User: The target is the bacterial glucose PTS transporter subunit EIIB.

Target sequence: MGNTNNKYKKISQEIVNVIGEDNIDSATHCATRLRLSVTDRKKIDDEKIEEIDEVKGVFYTGGQYQIILGTGIVNNVYDEMSKMYDFENVTKEKMKENKQGRFQKALDC

Starting antibody Fv, with VH and VL each numbered sequentially: VH: QVQLVQSGAEVKKPGASVKVSCKASGYIYDDDIIHWVRQAPGQGLEWMGYIRLYTGFTKYNEKFKGKATMTSDTSASTAYMELSSLRSDDTAVYYCARLDPATGLALEYWGQGTTVTVSS VL: DIVMTQSPSTLSASVGDRVTITCKASQSIGNDVAWYQQKPGKAPKLLISDATTLRSGVPSRFSGSGSGTEFTLTISSLQPDDFATYFCQQAYKMTATFGQGTKLEIK

The two are predicted to dock like this:
């Protein structure tokens, strides 16, 4: 319990630290991928993300920065991220564009 | 649909270099990732690395660091791989390959291959 | 790195035979395995992704199974078109790794 929560919390923190909290507009996930709407994709150091424990790879497609974590792992990372971060600090125009909030329902992969 | 078209076969002498191209077509808007895979005559498939066309970011198999240099021309949707200081054991078919981000990390699309022959 | 160990290296079989090719991963990779068919002078063709998912246009006689560290490709009734070389690949990380291949030859 403690070690498991610590692991996913650490992964969440490392992801947000590399991307920048202000660079994340919203988050969702599918069965295997964390899907982040980001303001400036070019600021993201993909190599640093790929070096994070449990990260299998990253894509930027369909307007989303997608981090492949695998089934089960992604849910736990997403849950920890939603507990620790409030993307209310994103700009008002981004929040208005995404009225569903910063942490959206899981999507099909 | 998605196609990867590679440059033609090359015959080189030891010590020379070669630059293989891989032009991607289809709707390539975001981080399109091109993998390079080699196959020596009668041998298996060996992953060399990948390049992200949009950013130019590269990841190499350690075996090919210093031998291979991957670059891209994003405006032409083209990936390049240059092999330097060619030796006879660099003789192989070199493939570019691309995954479909919607279906995972399997390599869905393959170029036709470029044969590089290094002989004296 | 994730090592994929494929067996056998060569397999001789007749039309109509059931054949099985095995691939073992050096660590657990869930179901993140792909299988490819390659004919001489041609690029590899993706047959199966996610260990069991048959790609569009691939005959139903091909099937995949396994999870974790051990995976199999099965051809239920071998056809003349199936004589080729087969590769497994770990699709667990972006840094792809292939098995060494299995050459399926006509007996």
């Amino acid at each position: 319990m403690g070690n498991t929560n610590n692991k996913y919390k650490k992964i969440s923190q490392e992801i947000v630290n590399v991307i920048g909290e202000d660079n994340i507009d919203s988050a969702t996930h599918c069965a295997t991928r964390l899907r982040l709407s980001v303001t400036d994709r070019k600021k993201i150091d993909d190599e640093k993300i790929e070096e994070i424990d449990e990260v299998k790879g990253v894509f930027y497609t369909g307007g989303q920065y997608q981090i492949i974590l695998g089934t089960g792992i992604v849910n736990n990372v997403y849950d920890e991220m939603s507990k620790m971060y409030d993307f209310e600090n994103v700009t008002k125009e981004k929040m208005k564009e995404n009225k569903q909030g910063r942490f959206q329902k899981a999507l099909d992969c | 649909q998605v196609q990867l078209v590679q440059s033609g076969a090359e015959v080189k002498k030891p010590g020379a270099s070669v630059k293989v191209s891989c032009k991607a077509s289809g709707y390539i808007y975001d981080d399109d990732i091109i993998h390079w895979v080699r196959q020596a005559p009668g041998q298996g498939l060996e992953w060399m690395g990948y390049i992200r066309l949009y950013t130019g970011f590269t990841k190499y198999n350690e075996k090919f660091k210093g031998k291979a240099t991957m670059t891209s021309d994003t405006s032409a949707s083209t990936a390049y791989m240059e092999l330097s200081s060619l030796r006879s054991d660099d003789t192989a078919v070199y493939y570019c390959a691309r995954l479909d981000p919607a279906t995972g990390l399997a390599l869905e699309y393959w170029g036709q291959g470029t044969t590089v022959t290094v002989s004296s | 790195d994730i090592v994929m160990t494929q067996s056998p290296s060569t397999l001789s079989a007749s039309v109509g035979d059931r054949v099985t090719i095995t691939c073992k991963a050096s660590q657990s990779i869930g179901n993140d395995v792909a299988w490819y068919q390659q004919k001489p002078g041609k690029a590899p063709k993706l047959l199966i992704s996610d260990a069991t998912t048959l790609r569009s246009g691939v005959p139903s006689r091909f099937s995949g199974s396994g999870s974790g560290t051990e995976f199999t490709l099965t051809i239920s009734s071998l056809q003349p078109d199936d004589f080729a070389t087969y590769f497994c690949q770990q699709a667990y990380k972006m840094t792809a790794t292939f098995g060494q291949g299995t050459k399926l030859e006509i007996k």

Every structure and binding outcome discussed here is computed rather than measured.

What happens to binding with tyrosine in place of VL Lys93?

Reply: It likely drops sharply. VL Lys93 hydrogen-bonds to the backbone of target Val55, and the variant has no reliable docked position. A bulky ring may fit poorly where the flexible lysine sits.

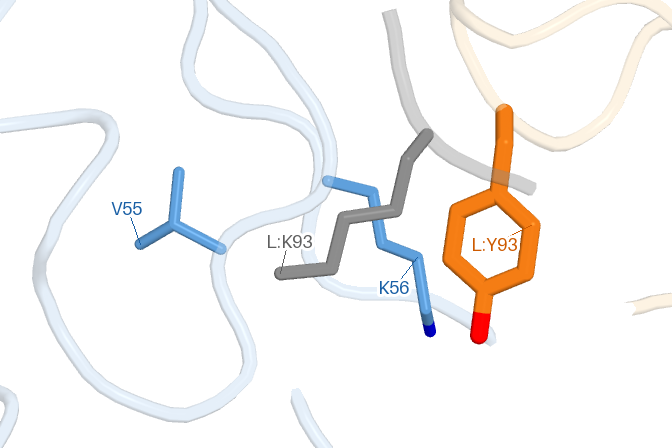
Tyrosine in place of VL Lys93 near target Val55 and Lys56, with the old side chain gray, the new one orange and target residues blue. Dashes in these pictures mark polar contacts in a single prediction; the text follows the consensus of the predictions, so the two can differ.

User: What would you expect from alanine in place of VH Asp31 plus leucine in place of VH Ile33?

Reply: Probably much weaker binding. VH Asp31 forms a salt bridge with target Arg41 and lies against target Tyr60, while VH Ile33 meets target Phe59. The variant cannot be placed with confidence. Either the lost charge or the altered branching could be responsible.

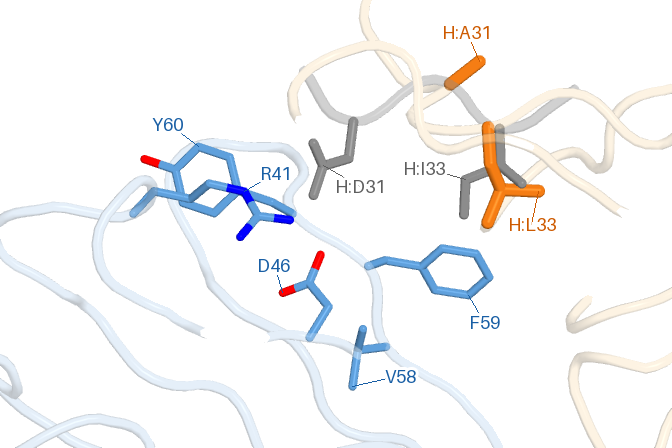
Alanine in place of VH Asp31 and leucine in place of VH Ile33, overlaid on the reference pose near target Arg41, Phe59 and Tyr60.

User: Consider phenylalanine in place of VH Arg52. Does it raise, lower or preserve binding?

Reply: It lowers predicted binding greatly. This CDR-H2 arginine forms salt bridges with target Asp46 and Glu50 and hydrogen-bonds to the backbone of target Val58. Phenylalanine can do neither, which may explain why no convincing complex emerges.

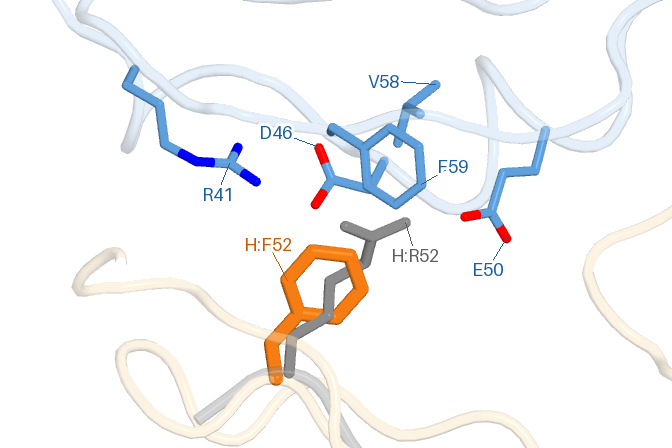
Phenylalanine in place of VH Arg52, overlaid on the reference pose near target Asp46, Glu50 and Val58.

User: Does tyrosine in place of VH Arg52 cost us anything?

Reply: Yes, a large loss is predicted, and the docking is again uncertain. Tyrosine can donate a hydrogen bond, but that apparently cannot replace arginine's positive charge between two target carboxylates.

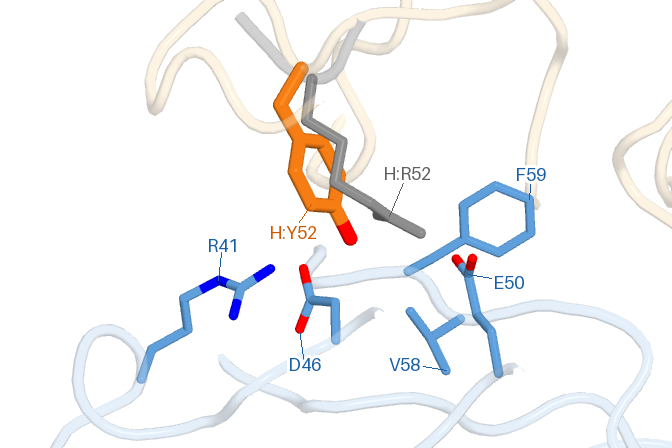
Tyrosine in place of VH Arg52, overlaid on the reference pose near target Asp46, Glu50 and Val58.

User: With lysine in place of VH Arg52 and glutamate in place of VH Tyr54, does the variant bind more or less tightly than the reference?

Reply: Far less tightly, by prediction, with no dependable pose. Lysine keeps the charge but lacks arginine's broad hydrogen-bonding group. Glutamate removes a ring resting on target Lys42 and brings another acid toward the target's acidic patch. Either could hurt, so lysine alone remains untested.

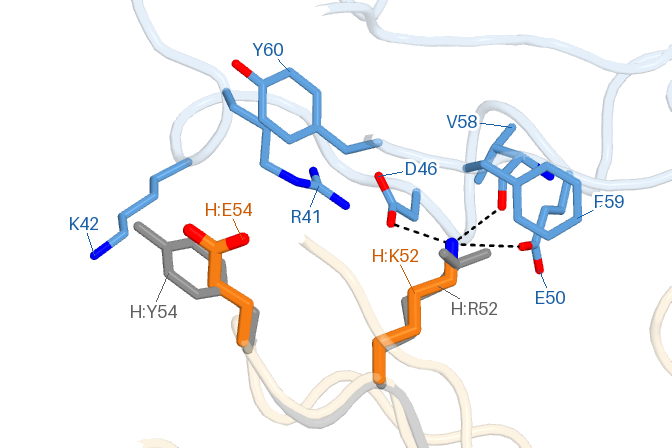
Lysine in place of VH Arg52 and glutamate in place of VH Tyr54, near target Lys42, Asp46 and Glu50.

User: Is threonine in place of VH Phe57 likely to strengthen binding?

Reply: Yes, likely, and this variant becomes the reference. The phenylalanine lies against target Glu47, whereas threonine only grazes target Asp46. VH Asp30 also loses its contacts with target Thr61 and Gly62. The contacts do not explain the gain, though a small polar residue may suit this acidic helix better.

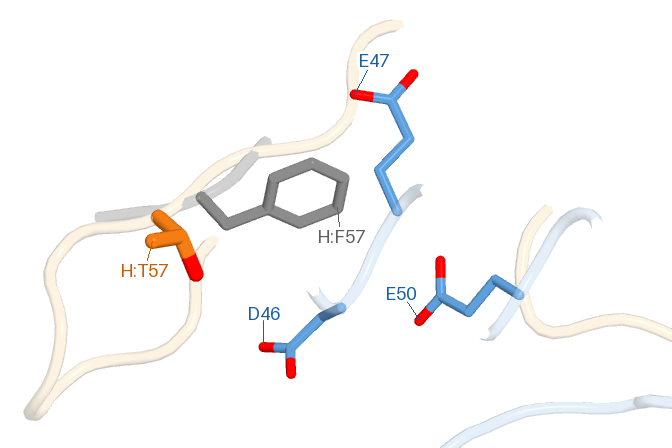
Threonine in place of VH Phe57, near target Asp46, Glu47 and Glu50.

User: What happens to binding with leucine in place of VL Met94?

Reply: It likely goes down. Both residues make a backbone hydrogen bond with target Lys56 and touch target Phe59, and VH Asp30 even regains target Thr61. The contacts offer no clear cause; perhaps unbranched methionine fits this CDR-L3 position more easily.

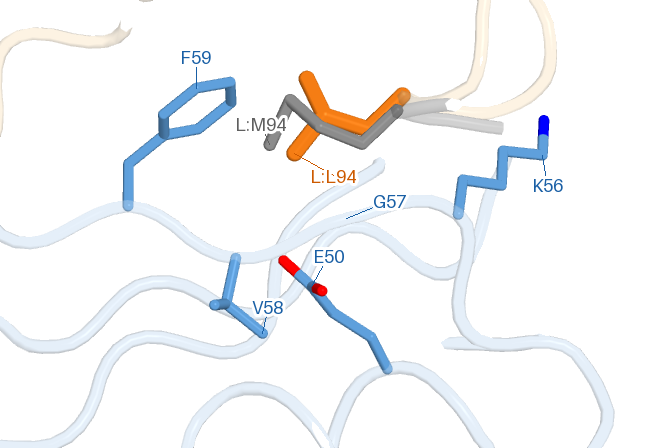
Leucine in place of VL Met94, near target Lys56, Gly57 and Phe59.

User: What would you expect from tryptophan in place of VH Leu105 together with tyrosine in place of VL Met94?

Reply: Probably weaker binding. VH Leu105 nestles against target Lys56, Phe59 and Ile68, while tryptophan meets only target Gly57. The VL tyrosine gives up methionine's backbone bond and packing, merely brushing target Glu50 and Lys56. The rings may be too large here, although their effects cannot be separated.

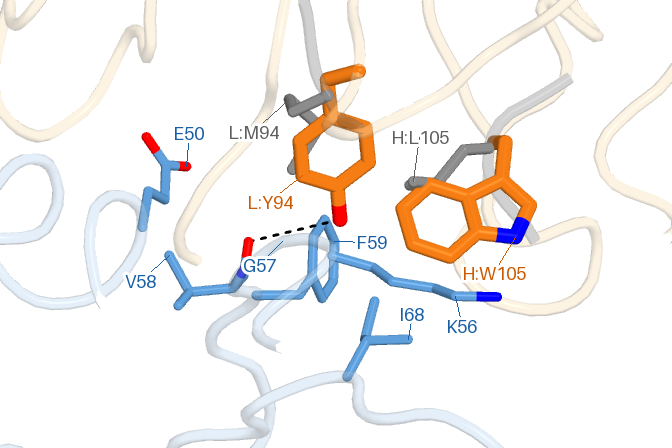
Tryptophan in place of VH Leu105 and tyrosine in place of VL Met94, near target Lys56, Gly57, Phe59 and Ile68.

User: Consider glutamine in place of VH Ala102. Does it raise, lower or preserve binding?

Reply: It roughly preserves predicted binding, so the reference stays. Both residues only skim target Arg33, suggesting that a longer side chain finds little to hold at this CDR-H3 position.

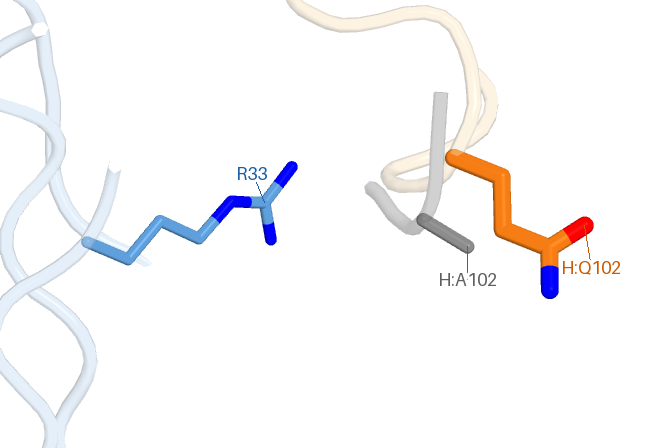
Glutamine in place of VH Ala102, near target Arg33.

User: Does methionine in place of VH Asp30, with glutamate in place of VH Ala102, cost us anything?

Reply: Yes, binding is predicted to fall. Methionine keeps aspartate's contact with target Tyr60, but glutamate loses alanine's faint touch on target Arg33 and forms no lasting salt bridge. The backbone hydrogen bond between VH Asp31 and target Tyr60 also disappears. Neither substitution can be singled out.

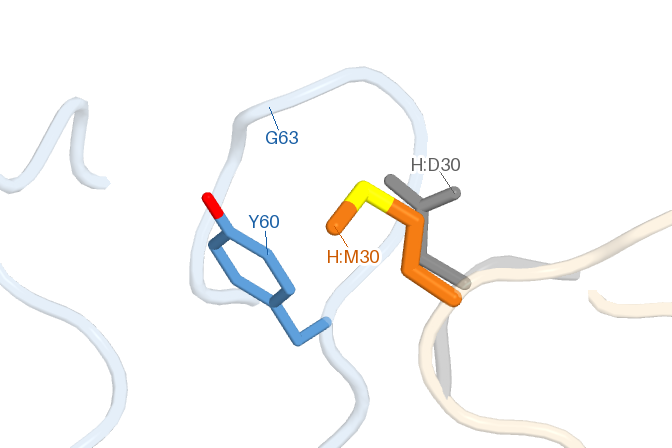
Methionine in place of VH Asp30, near target Tyr60 and Gly63.

User: With lysine in place of VH Pro101 and tyrosine in place of VL Lys93, is binding tighter or looser than in the reference?

Reply: Much looser, according to the prediction. VH Pro101 rests on target Phe59 and bonds through its backbone to target Arg33, while VL Lys93 bonds to target Val55. The variant has no trustworthy pose. The tyrosine alone is already very damaging in the starting design, so this says little about the proline.

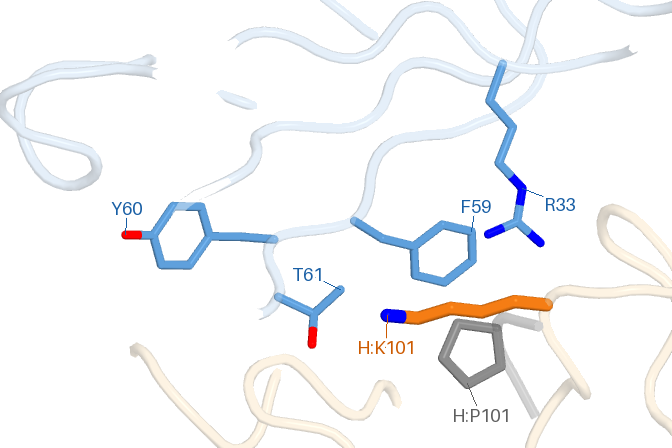
Lysine in place of VH Pro101, near target Arg33, Phe59 and Thr61.

User: Is phenylalanine in place of VH Tyr29 likely to strengthen binding?

Reply: No, it is probably neutral, and it is not kept. A glancing contact with target Thr61 vanishes, as does the backbone bond between VH Asp31 and target Tyr60. Neither appears essential.

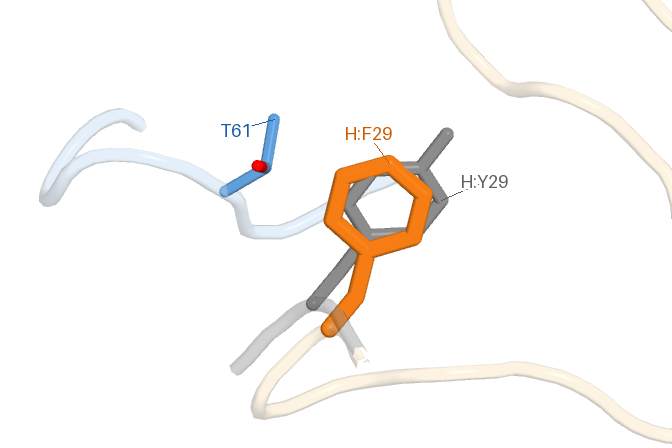
Phenylalanine in place of VH Tyr29, near target Thr61.

User: What happens to binding with leucine in place of VH Tyr54?

Reply: It likely goes up, making this the new reference. In the previous reference the tyrosine hardly reaches target Lys42, whereas leucine settles against it, plausibly along the lysine's hydrocarbon stem. VH Asp30 gains contact with target Thr61 and a hydrogen bond to the backbone of target Gly63. In exchange, VH Asp31 loses a hydrogen bond to target Tyr60, and VL Met94 leaves target Phe59.

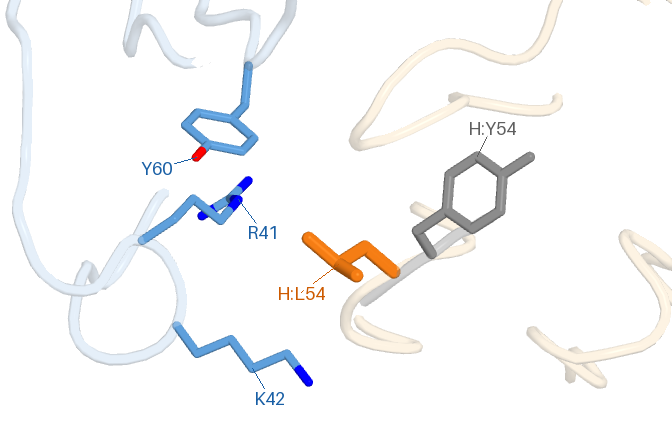
Leucine in place of VH Tyr54, near target Arg41, Lys42 and Tyr60.

User: What would you expect asparagine in place of VH Thr55 to do to binding?

Reply: Probably weaken it. A marginal contact shifts from target Arg41 to target Asp46. Although VH Leu54 now reaches target Arg41, VH Asp30 loses target Tyr60, Thr61 and Gly63, so the cost may arise indirectly in CDR-H1.

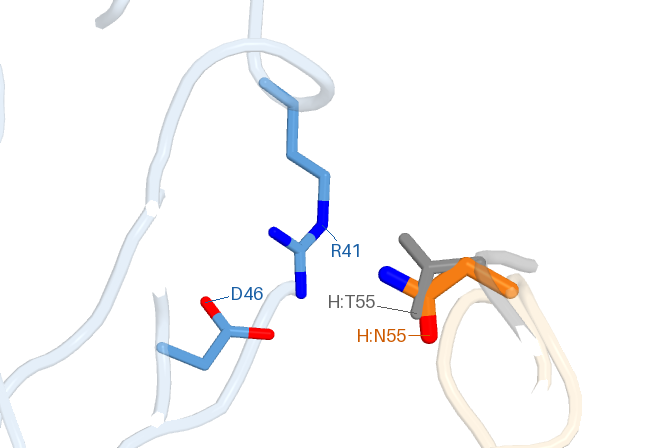
Asparagine in place of VH Thr55, near target Arg41 and Asp46.

User: Consider aspartate in place of VH Gly56 with tryptophan in place of VL Asp32. Do they raise, lower or preserve binding?

Reply: They raise predicted binding, and both are carried forward. VL position 32 trades a salt bridge with target Lys56 for a ring against target Ile68. VH position 56 has no steady target contact before or after, but VH Lys59 gains a salt bridge with target Glu47 and VH Leu54 adds contact with target Arg41. Hydrophobic burial, a CDR-H2 adjustment or both could account for the gain.

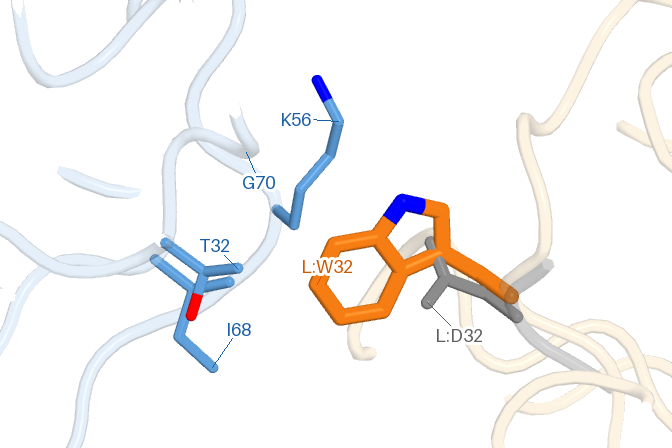
Tryptophan in place of VL Asp32, near target Thr32, Lys56, Ile68 and Gly70.

User: Which design is best overall, and what does this target want from a binder?

Reply: The best is the latest reference: VH: QVQLVQSGAEVKKPGASVKVSCKASGYIYDDDIIHWVRQAPGQGLEWMGYIRLLTDTTKYNEKFKGKATMTSDTSASTAYMELSSLRSDDTAVYYCARLDPATGLALEYWGQGTTVTVSS VL: DIVMTQSPSTLSASVGDRVTITCKASQSIGNWVAWYQQKPGKAPKLLISDATTLRSGVPSRFSGSGSGTEFTLTISSLQPDDFATYFCQQAYKMTATFGQGTKLEIK

It carries leucine in place of VH Tyr54, aspartate in place of VH Gly56, threonine in place of VH Phe57 and tryptophan in place of VL Asp32. It is predicted to bind far better than the starting design, with a confidently modelled interface.

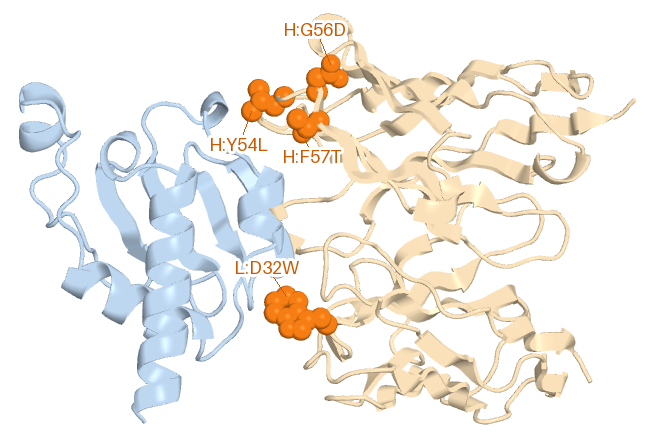
The whole final complex, with the target pale blue, the binder pale orange and side chains that differ from the start as orange spheres.

The predictions favor matched charges along the target's helices: VH Arg52 for target Asp46 and Glu50, VH Asp31 for target Arg41, and VH Lys59 for target Glu47. Nearby, they prefer leucine at VH 54, against target Arg41 and Lys42, and threonine at VH 57 over the original aromatic rings.

On the target's strands, they favor hydrophobic packing, with VH Ile33, Leu99, Pro101 and Leu105 surrounding target Phe59 and VL Met94 against target Gly57. Alongside, VL Lys93 holds the backbone of target Val55. VL Trp32 covers target Ile68, though its benefit is seen only together with VH Asp56.

They disfavor phenylalanine or tyrosine at VH 52, tyrosine at VL 93, leucine at VL 94, asparagine at VH 55, and large rings introduced together at VH 105 and VL 94. The single substitutions at the peripheral VH positions 29 and 102 make little predicted difference.